Researcher: This site mixes an exposed strand edge, greasy side chains and scattered charges, so a binder must satisfy backbone hydrogen bonds and cover nonpolar surface without stranding a charge. The target is an LLM class flavin-dependent oxidoreductase from Hyphomicrobiales, possibly just one domain, and the binder is a 66-residue miniprotein.

Target: MLSNIASGEGTDNFFEAQLHQLETFAAQRDGKPGRVALGRVIVPFCSADARTRRRYAEYAAGRHERTLRAHGEPRTLFASDIVGTSEQILEQLVRDPILAGIRELRLELPYDFKQEEYEQIITDFVDRIAPTLGWRRHPKPTASAAE

Starting binder: MVRFFRKDLKTKNKKYRKLIESLLEFLMDLTGFPEIEVEEEGDDFIMSVRDEDSPFSFSFRFPPED

Backbone model:
């Protein structure tokens, strides 16, 4: 699992740190990266109302300062939260140098959200983002078959 | 093919368990997948939509309720 948290030993660049981690995994598996999931905080708000979008923006803003430099012991780097429309999120994801080398994207969901907020986030990701990344929805049985 | 989802969650928080079970059912309906993998990592729950026929999979990590 490559999360939105990485070791800051030897670098101030989050993506450089995480690329090194991915290369280390690949070396341990004879140059094959295996089944490594990439974790990011991803919060699409395409279908959210204005109040909910503000709450999402405030959540990300409260976490933004920790992404600007390395912190703590051991020295740690944090990826930025990815909050926005599906188009804004996709633009950031396609630029992520780590995502190209992995098969699974894990959404690190926010703390203390309501069920309806989790459902909205899941819906926007599944409907508006995942297909562009290559995921294919399983067809549901037809309504006539269900009757 | 439609199959039922797995229900063997170990969490002791009844309210949180109901939330996770509701979200699991929601995700199965939304994706059309008959079975979603559910894992517990510490206090977190992970729901994985993995497709053997697709080069891309995704999962959601749900943090514990405070």
């Amino acid at each position: 699992m490559l999360s939105n948290i990485a070791s800051g030993e030897g670098t101030d660049n989050f993506f450089e740190a995480q690329l090194h981690q991915l290369e280390t995994f690949a070396a341990q598996r004879d140059g094959k990266p295996g089944r490594v999931a990439l974790g990011r905080v991803i919060v699409p708000f395409c279908s959210a109302d204005a109040r909910t979008r503000r709450r999402y923006a405030e959540y990300a803003a409260g976490r933004h300062e920790r992404t600007l430099r390395a912190h703590g012991e051991p020295r740690t780097l944090f990826a930025s939260d990815i909050v926005g429309t599906s188009e804004q999120i996709l633009e950031q994801l396609v630029r992520d140098p780590i995502l190209a080398g992995i098969r699974e994207l894990r959404l690190e969901l926010p703390y203390d959200f309501k069920q309806e907020e989790y459902e909205q986030i899941i819906t926007d990701f599944v409907d508006r983002i995942a297909p562009t990344l290559g995921w294919r929805r399983h067809p549901k049985p037809t309504a006539s078959a269900a009757e | 093919m439609v199959r039922f989802f797995r229900k063997d969650l170990k969490t002791k928080n009844k309210k949180y368990r109901k939330l996770i079970e509701s979200l699991l059912e929601f995700l199965m309906d939304l994706t059309g997948f008959p079975e979603i993998e559910v894992e517990e990592e510490g206090d977190d729950f992970i729901m994985s939509v993995r497709d053997e026929d697709s080069p891309f999979s995704f999962s959601f990590r749900f943090p514990p309720e405070d």

Modeller: All structures and outcomes here are computed rather than measured, and real binding may differ. Swaps are always in the binder, and the residues they contact are the target's. The reference is the best design so far.

Researcher: Take L19→F in the helix and F62→M in the third strand. L19 rests on Q115, and F62 on L109, Y118 and I122. Is this mutant predicted to bind more strongly?

Modeller: No, it appears comparable, so the reference stays. F19 adds Y118, while M62 keeps only Y118. A gain and a loss may cancel, or neither may matter much.

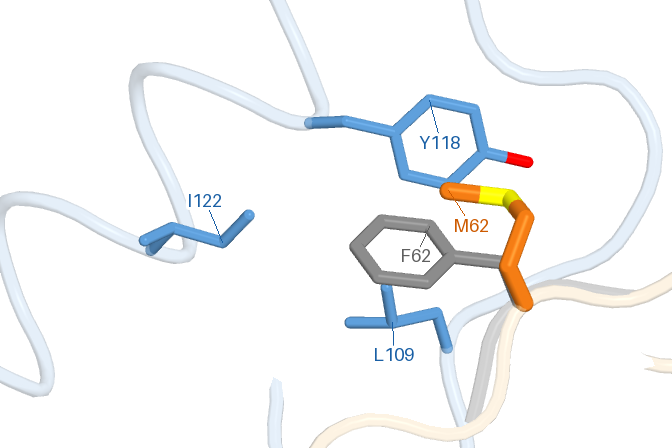
F62→M beside target L109, Y118 and I122, with the old side chain gray, the new one orange and target residues blue. Dashes in these pictures mark polar contacts in a single prediction; the text goes by what most predictions agree on, which may be fewer bonds.

Researcher: Now V2→P, D29→E, S48→N and F58→I. V2 touches P141, D29 pairs with K140, S48 grazes E104, and F58, in the third strand, lies against F125, V126, A130 and W135. Claim: mutant and reference bind about equally. True or false?

Modeller: False; the mutant is predicted to bind better and becomes the reference. P2 and E29 make no steady contact, and N48 grazes E104 and R106. I58 keeps its nonpolar neighbours except V126, and binder F56 gains L99. Branched isoleucine suits a strand and may let its neighbour settle, but no swap can be credited alone.

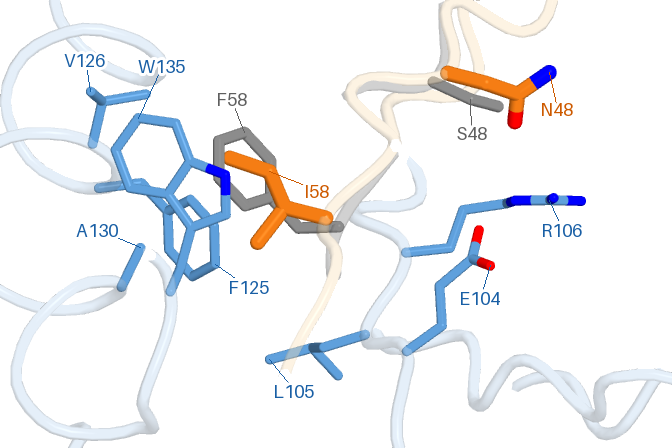
F58→I and S48→N with target E104, R106, F125, V126, A130 and W135.

Researcher: Helical S22 skims Q115, and terminal D66 makes a backbone hydrogen bond to D112 despite their like charges. Do S22→D and D66→N cost us anything?

Modeller: No cost; predicted binding holds, and the reference stays. D22 and N66 only brush those same partners. Relieving repulsion may offset the lost bond.

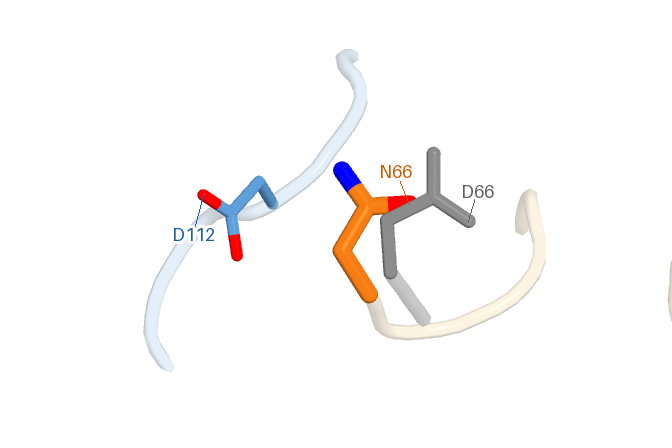
D66→N near target D112.

Researcher: Consider L19→F, F56→E, S59→P and D66→E. L19 touches Q115, and D66 meets D112. F56, in a loop, nestles among L99, L105, L133, W135 and their neighbours. S59 pairs its backbone with L105 and L107 and hydrogen bonds to E104 and R106. Is stronger binding predicted?

Modeller: No, it appears far weaker, with no reliable pose to read contacts from. Glutamate would put charge in a greasy pocket, and proline lacks the backbone NH needed for strand pairing. Either could explain it.

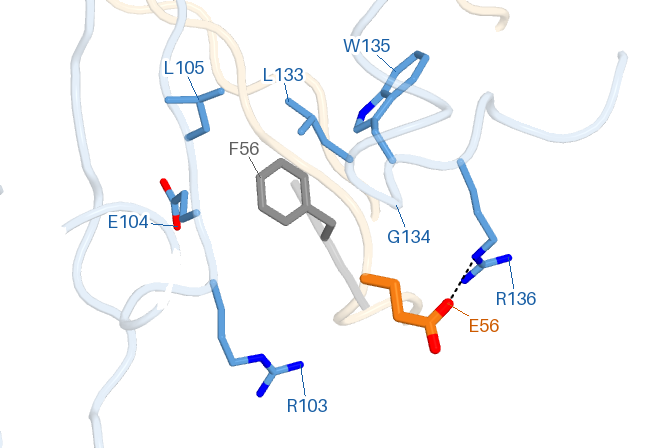
F56→E with target R103, L105, L133 and W135.

Researcher: Next come S22→D, N48→A, S57→I and F62→I. S22 skims Q115, N48 grazes E104 and R106, S57 pairs its backbone with R103 and L105, and F62 covers L109 and I122. True or false: binding is about equal?

Modeller: True in the prediction, so nothing is kept. D22 rests on Q115, A48 loses touch and I62 only brushes L109. I57 preserves the backbone bonds, which probably matter more there than the side chain.

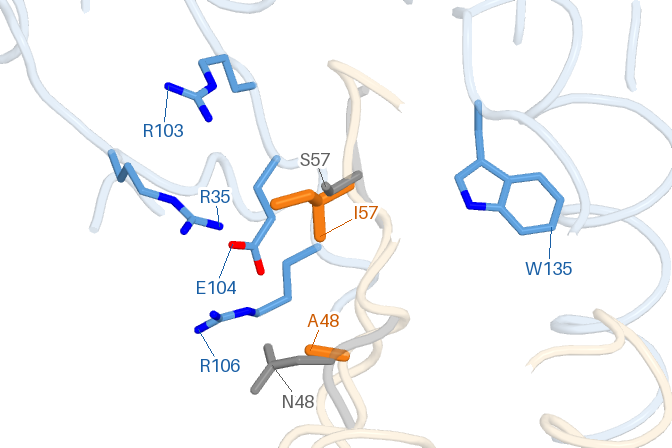
S57→I and N48→A near target R103, E104 and R106.

Researcher: Helical F26 touches E119, loop residue F33 touches H138, F56 fills its pocket, and strand residue F60 covers L107, L109, I122 and F125. Do F26→Y, F33→D, F56→D and F60→V cost us anything?

Modeller: Yes, much of the predicted binding is lost, and the pose shifts. Y26 moves to T123, D33 loses contact and V60 misses F125. D56 trades the pocket for a salt bridge with R103, probably poor compensation for so much uncovered nonpolar surface.

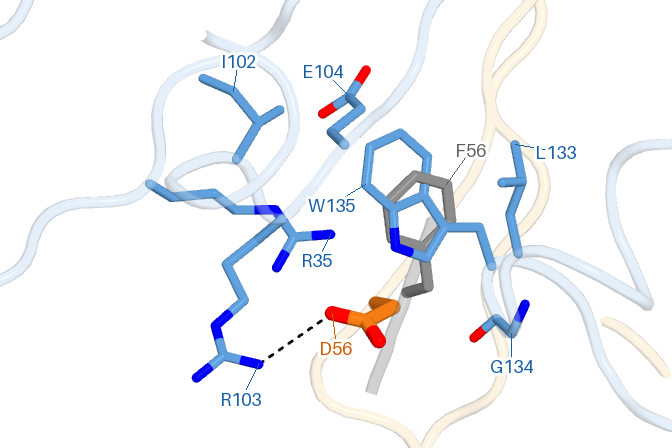
F56→D with target R103, L133 and W135.

Researcher: Try F26→H, R50→W, P55→Y and S57→Y. F26 touches E119 and S57 pairs with the target strand. In the loop, P55 touches R136, and R50 forms a salt bridge with E104 near the target's positive R35 and R106. Is this mutant predicted to bind more strongly?

Modeller: No, it appears to bind more weakly. H26 hydrogen bonds to E119 and T123, and W50 merely grazes W135. Y55 now pairs with L105, and Y57 with L105 and L107, so the pairing slips by two residues. That slip or the lost salt bridge may outweigh the new bonds.

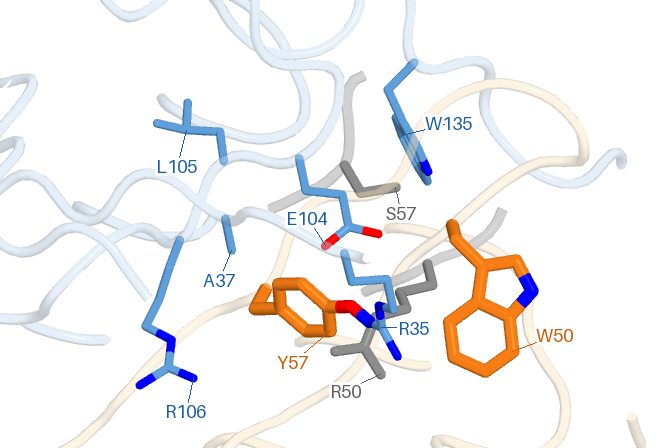
S57→Y and R50→W near target R35, E104, L105 and R106, with the old binder laid onto the new pose.

Researcher: Then L23→K, G32→L, V49→I and S57→H. Helical L23 rests on Y118, G32 bonds to H138 through its backbone, V49 in the second strand touches W135, and S57 pairs with R103 and L105. Claim: mutant and reference bind about equally.

Modeller: True, as modelled, and the reference stays. K23 hydrogen bonds to Q115, L32 leans on R137 and I49 just reaches W135. H57 keeps the original pairing, again suggesting that this side chain can vary while the backbone stays put.

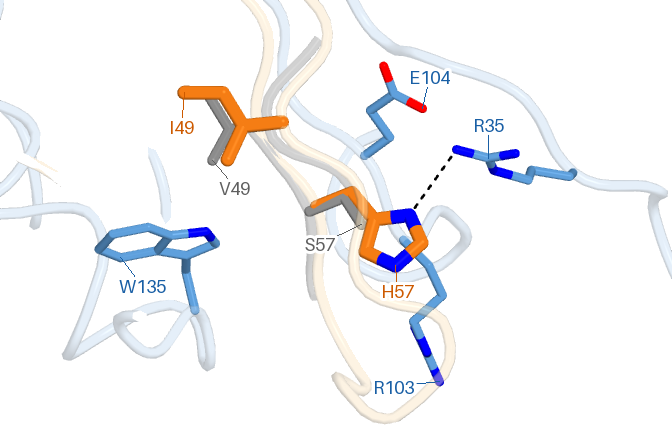
S57→H and V49→I near target R103, E104 and W135.

Researcher: At the helix end, L30 covers I122, T123 and V126, T31 touches V126 and W135, and the backbones of T31 and G32 bond to H138. S59 hydrogen bonds to E104 and R106. Do L30→Y, T31→L, G32→H and S59→R cost us anything?

Modeller: Yes, predicted binding drops. Y30 loses contact, L31 grazes R137 and H32 moves to K140. R59 keeps the strand pairing and forms a salt bridge with E104. The helix end probably fits too snugly for larger side chains, though arginine beside the target's R106 could also hurt.

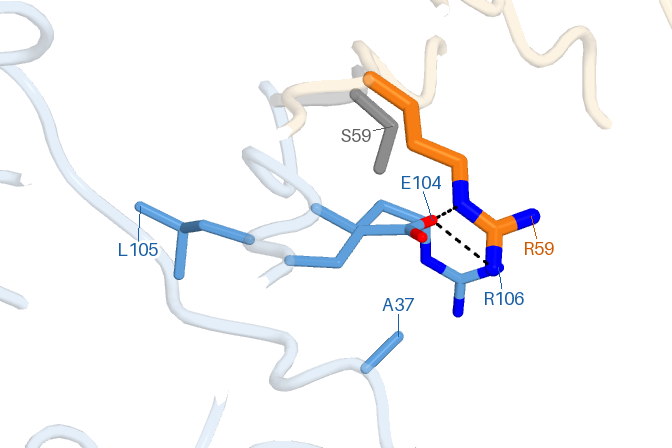
S59→R with target E104, L105 and R106.

Researcher: Now the loop swaps F33→L, D53→N, P64→E and E65→R. F33 touches H138, while D53, P64 and E65 just brush R136, Y111 and D112 respectively. Is stronger binding predicted?

Modeller: No, it appears comparable, and we keep the reference. L33 still touches H138, N53 and E64 stay marginal, and R65 forms a salt bridge with D112. That probably exposed pair may add little, or be offset by the backbone bonds to H138 that are lost.

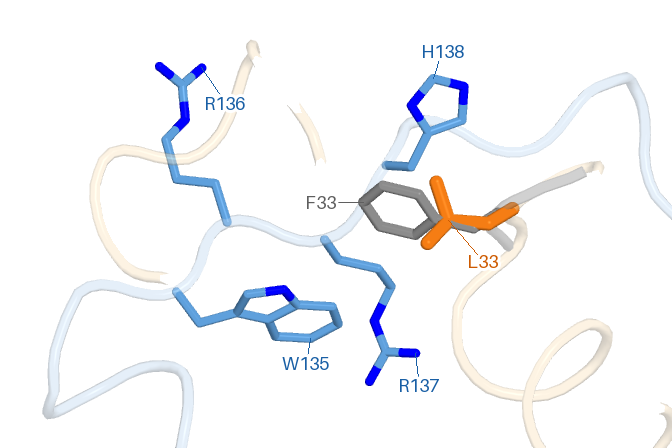
F33→L beside target W135, R137 and H138.

Researcher: Take I46→E, R50→H, F56→I and S59→W. I46, in the second strand, touches R106. R50 and S59 both engage E104, and F56 occupies its pocket. True or false: binding is about equal?

Modeller: False; the mutant is predicted to bind worse. E46 forms a salt bridge with R106 and W59 keeps the strand pairing, but H50 loses E104. I56 retains only R103, L133 and W135, suggesting that a smaller nonpolar group underfills the pocket, though the other swaps may share the blame.

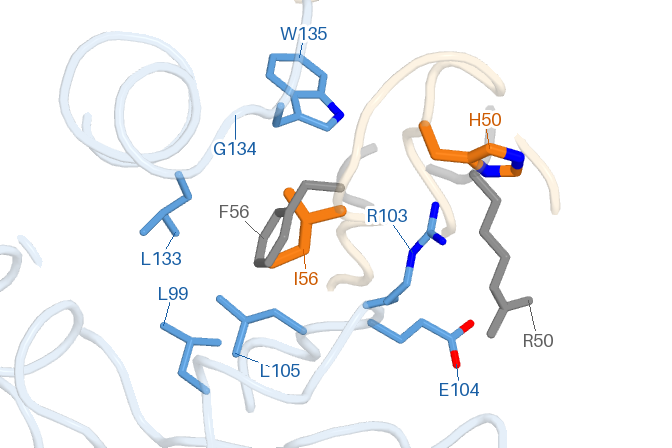
F56→I and R50→H with target L99, E104, L105, L133 and W135.

Researcher: Near the chain ends, M1 has no steady contact and E65 brushes D112. Do M1→S and E65→Q cost us anything?

Modeller: No, the mutant gains predicted binding and becomes the reference. S1 stays clear of the target, while Q65 hydrogen bonds to Y118. Gaining that bond while shedding a negative charge near the target's D112 is the likely reason, though the swaps are not separated.

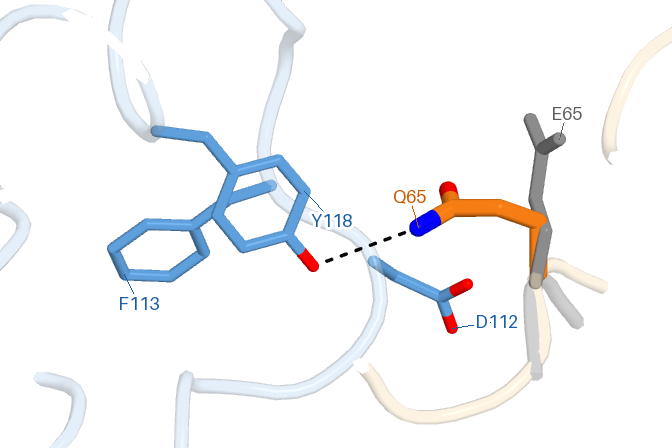
E65→Q with target D112, F113 and Y118.

Researcher: Consider L19→F, D51→F, F60→M and F62→K. L19 touches Q115, and loop residue D51 grazes R136. F60 and F62 share L109 and I122, with F60 also reaching L107 and F125. Is this mutant predicted to bind more strongly?

Modeller: No, it appears far weaker, and the pose moves. F19 adds Y118, and F51 meets H138 and P139. M60 touches only L109 and Y118, and K62 just brushes Y111. Losing both rings and bringing charge to this nonpolar patch plausibly unseats the strand.

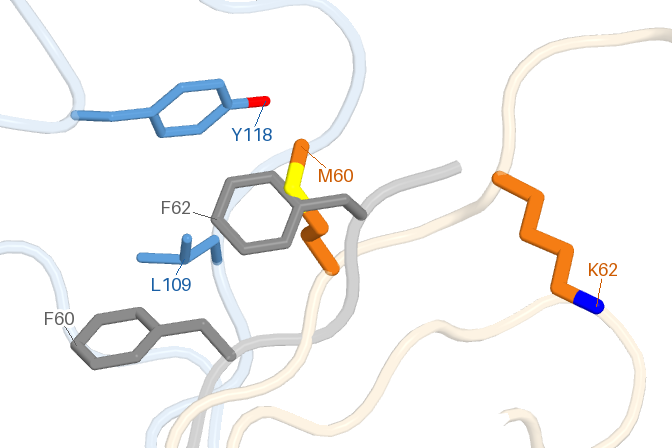
F60→M and F62→K near target L109 and Y118, with the old binder laid onto the new pose.

Researcher: I46 rests on R106, and F62 on L109 and I122. Claim: with I46→Y and F62→I, binding is about equal to the reference's.

Modeller: True, by prediction, so neither is kept. Y46 still rests on R106, and I62 barely reaches L109. Position 62 evidently can do without a ring, at least when it stays nonpolar.

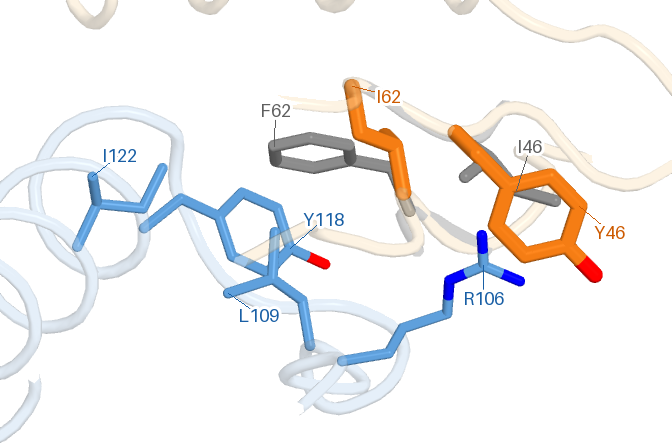
F62→I and I46→Y with target R106, L109, Y118 and I122.

Researcher: L23 touches Y118, E29 now has a backbone bond to K140, F33 lies on W135 and H138, and F56 sits in its pocket. Do L23→F, E29→A, F33→R and F56→Y cost us anything?

Modeller: Yes, predicted binding falls. F23 adds Q115 and E119, but A29 loses contact and R33 only skims its neighbours. Y56 keeps just R103 and L133. Its hydroxyl may suit the pocket poorly, although the weakened contacts at 29 and 33 could contribute.

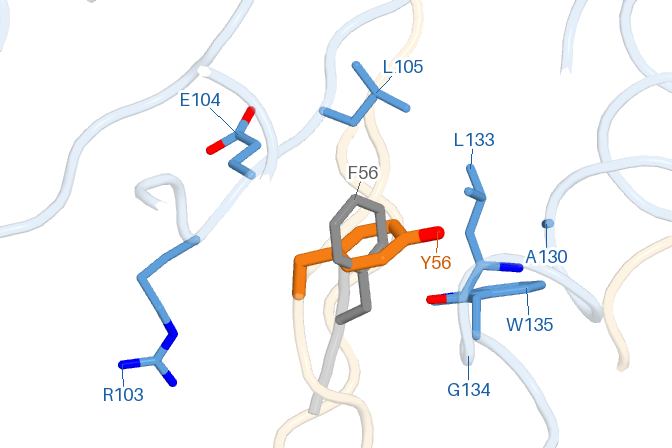
F56→Y with target R103, L105, L133 and W135.

Researcher: L19 touches Q115, and D66 bonds through its backbone to the like-charged D112. Are L19→F and D66→S predicted to strengthen binding?

Modeller: No, it appears comparable, and the reference stands. F19 adds Y118, and S66 gains a hydrogen bond to D112 without the repulsion. The contacts don't explain why this brings no gain.

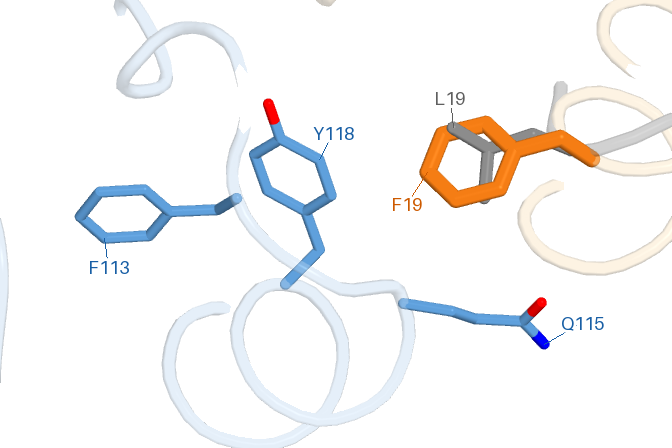
L19→F beside target F113, Q115 and Y118.

Researcher: Which design is best overall?

Modeller: The one carrying M1→S, V2→P, D29→E, S48→N, F58→I and E65→Q. It is predicted to bind far better than the start, with a confidently modelled interface.

Final binder: SPRFFRKDLKTKNKKYRKLIESLLEFLMELTGFPEIEVEEEGDDFIMNVRDEDSPFSISFRFPPQD

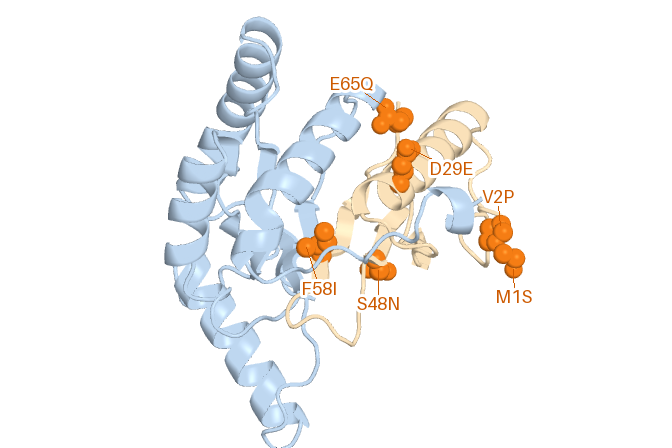
The whole final complex, with the target pale blue, the binder pale orange and side chains that differ from the start as orange spheres.

Researcher: What does this target want from a binder?

Modeller: The predictions favor a strand whose residues 57, 59 and 61 pair with the target's backbone from R103 to L109, with nonpolar side chains in between. They favor phenylalanine at 56, in the pocket by L105, L133 and W135, isoleucine at 58, and phenylalanine at 60, over L107, I122 and F125. Binder L30 and T31 anchor the helix end, R50 and the small S59 engage the target's E104, and neutral Q65 reaches its Y118. Most of these preferences are inferred from combined swaps.

Binder positions 19, 22, 46 and 66 look tolerant, as do 57 if the pairing holds and 62 if it stays nonpolar. The predictions argue against charge in the nonpolar patches, proline in the paired strand, bulk at 30 and 31, and trading snug packing for a salt bridge.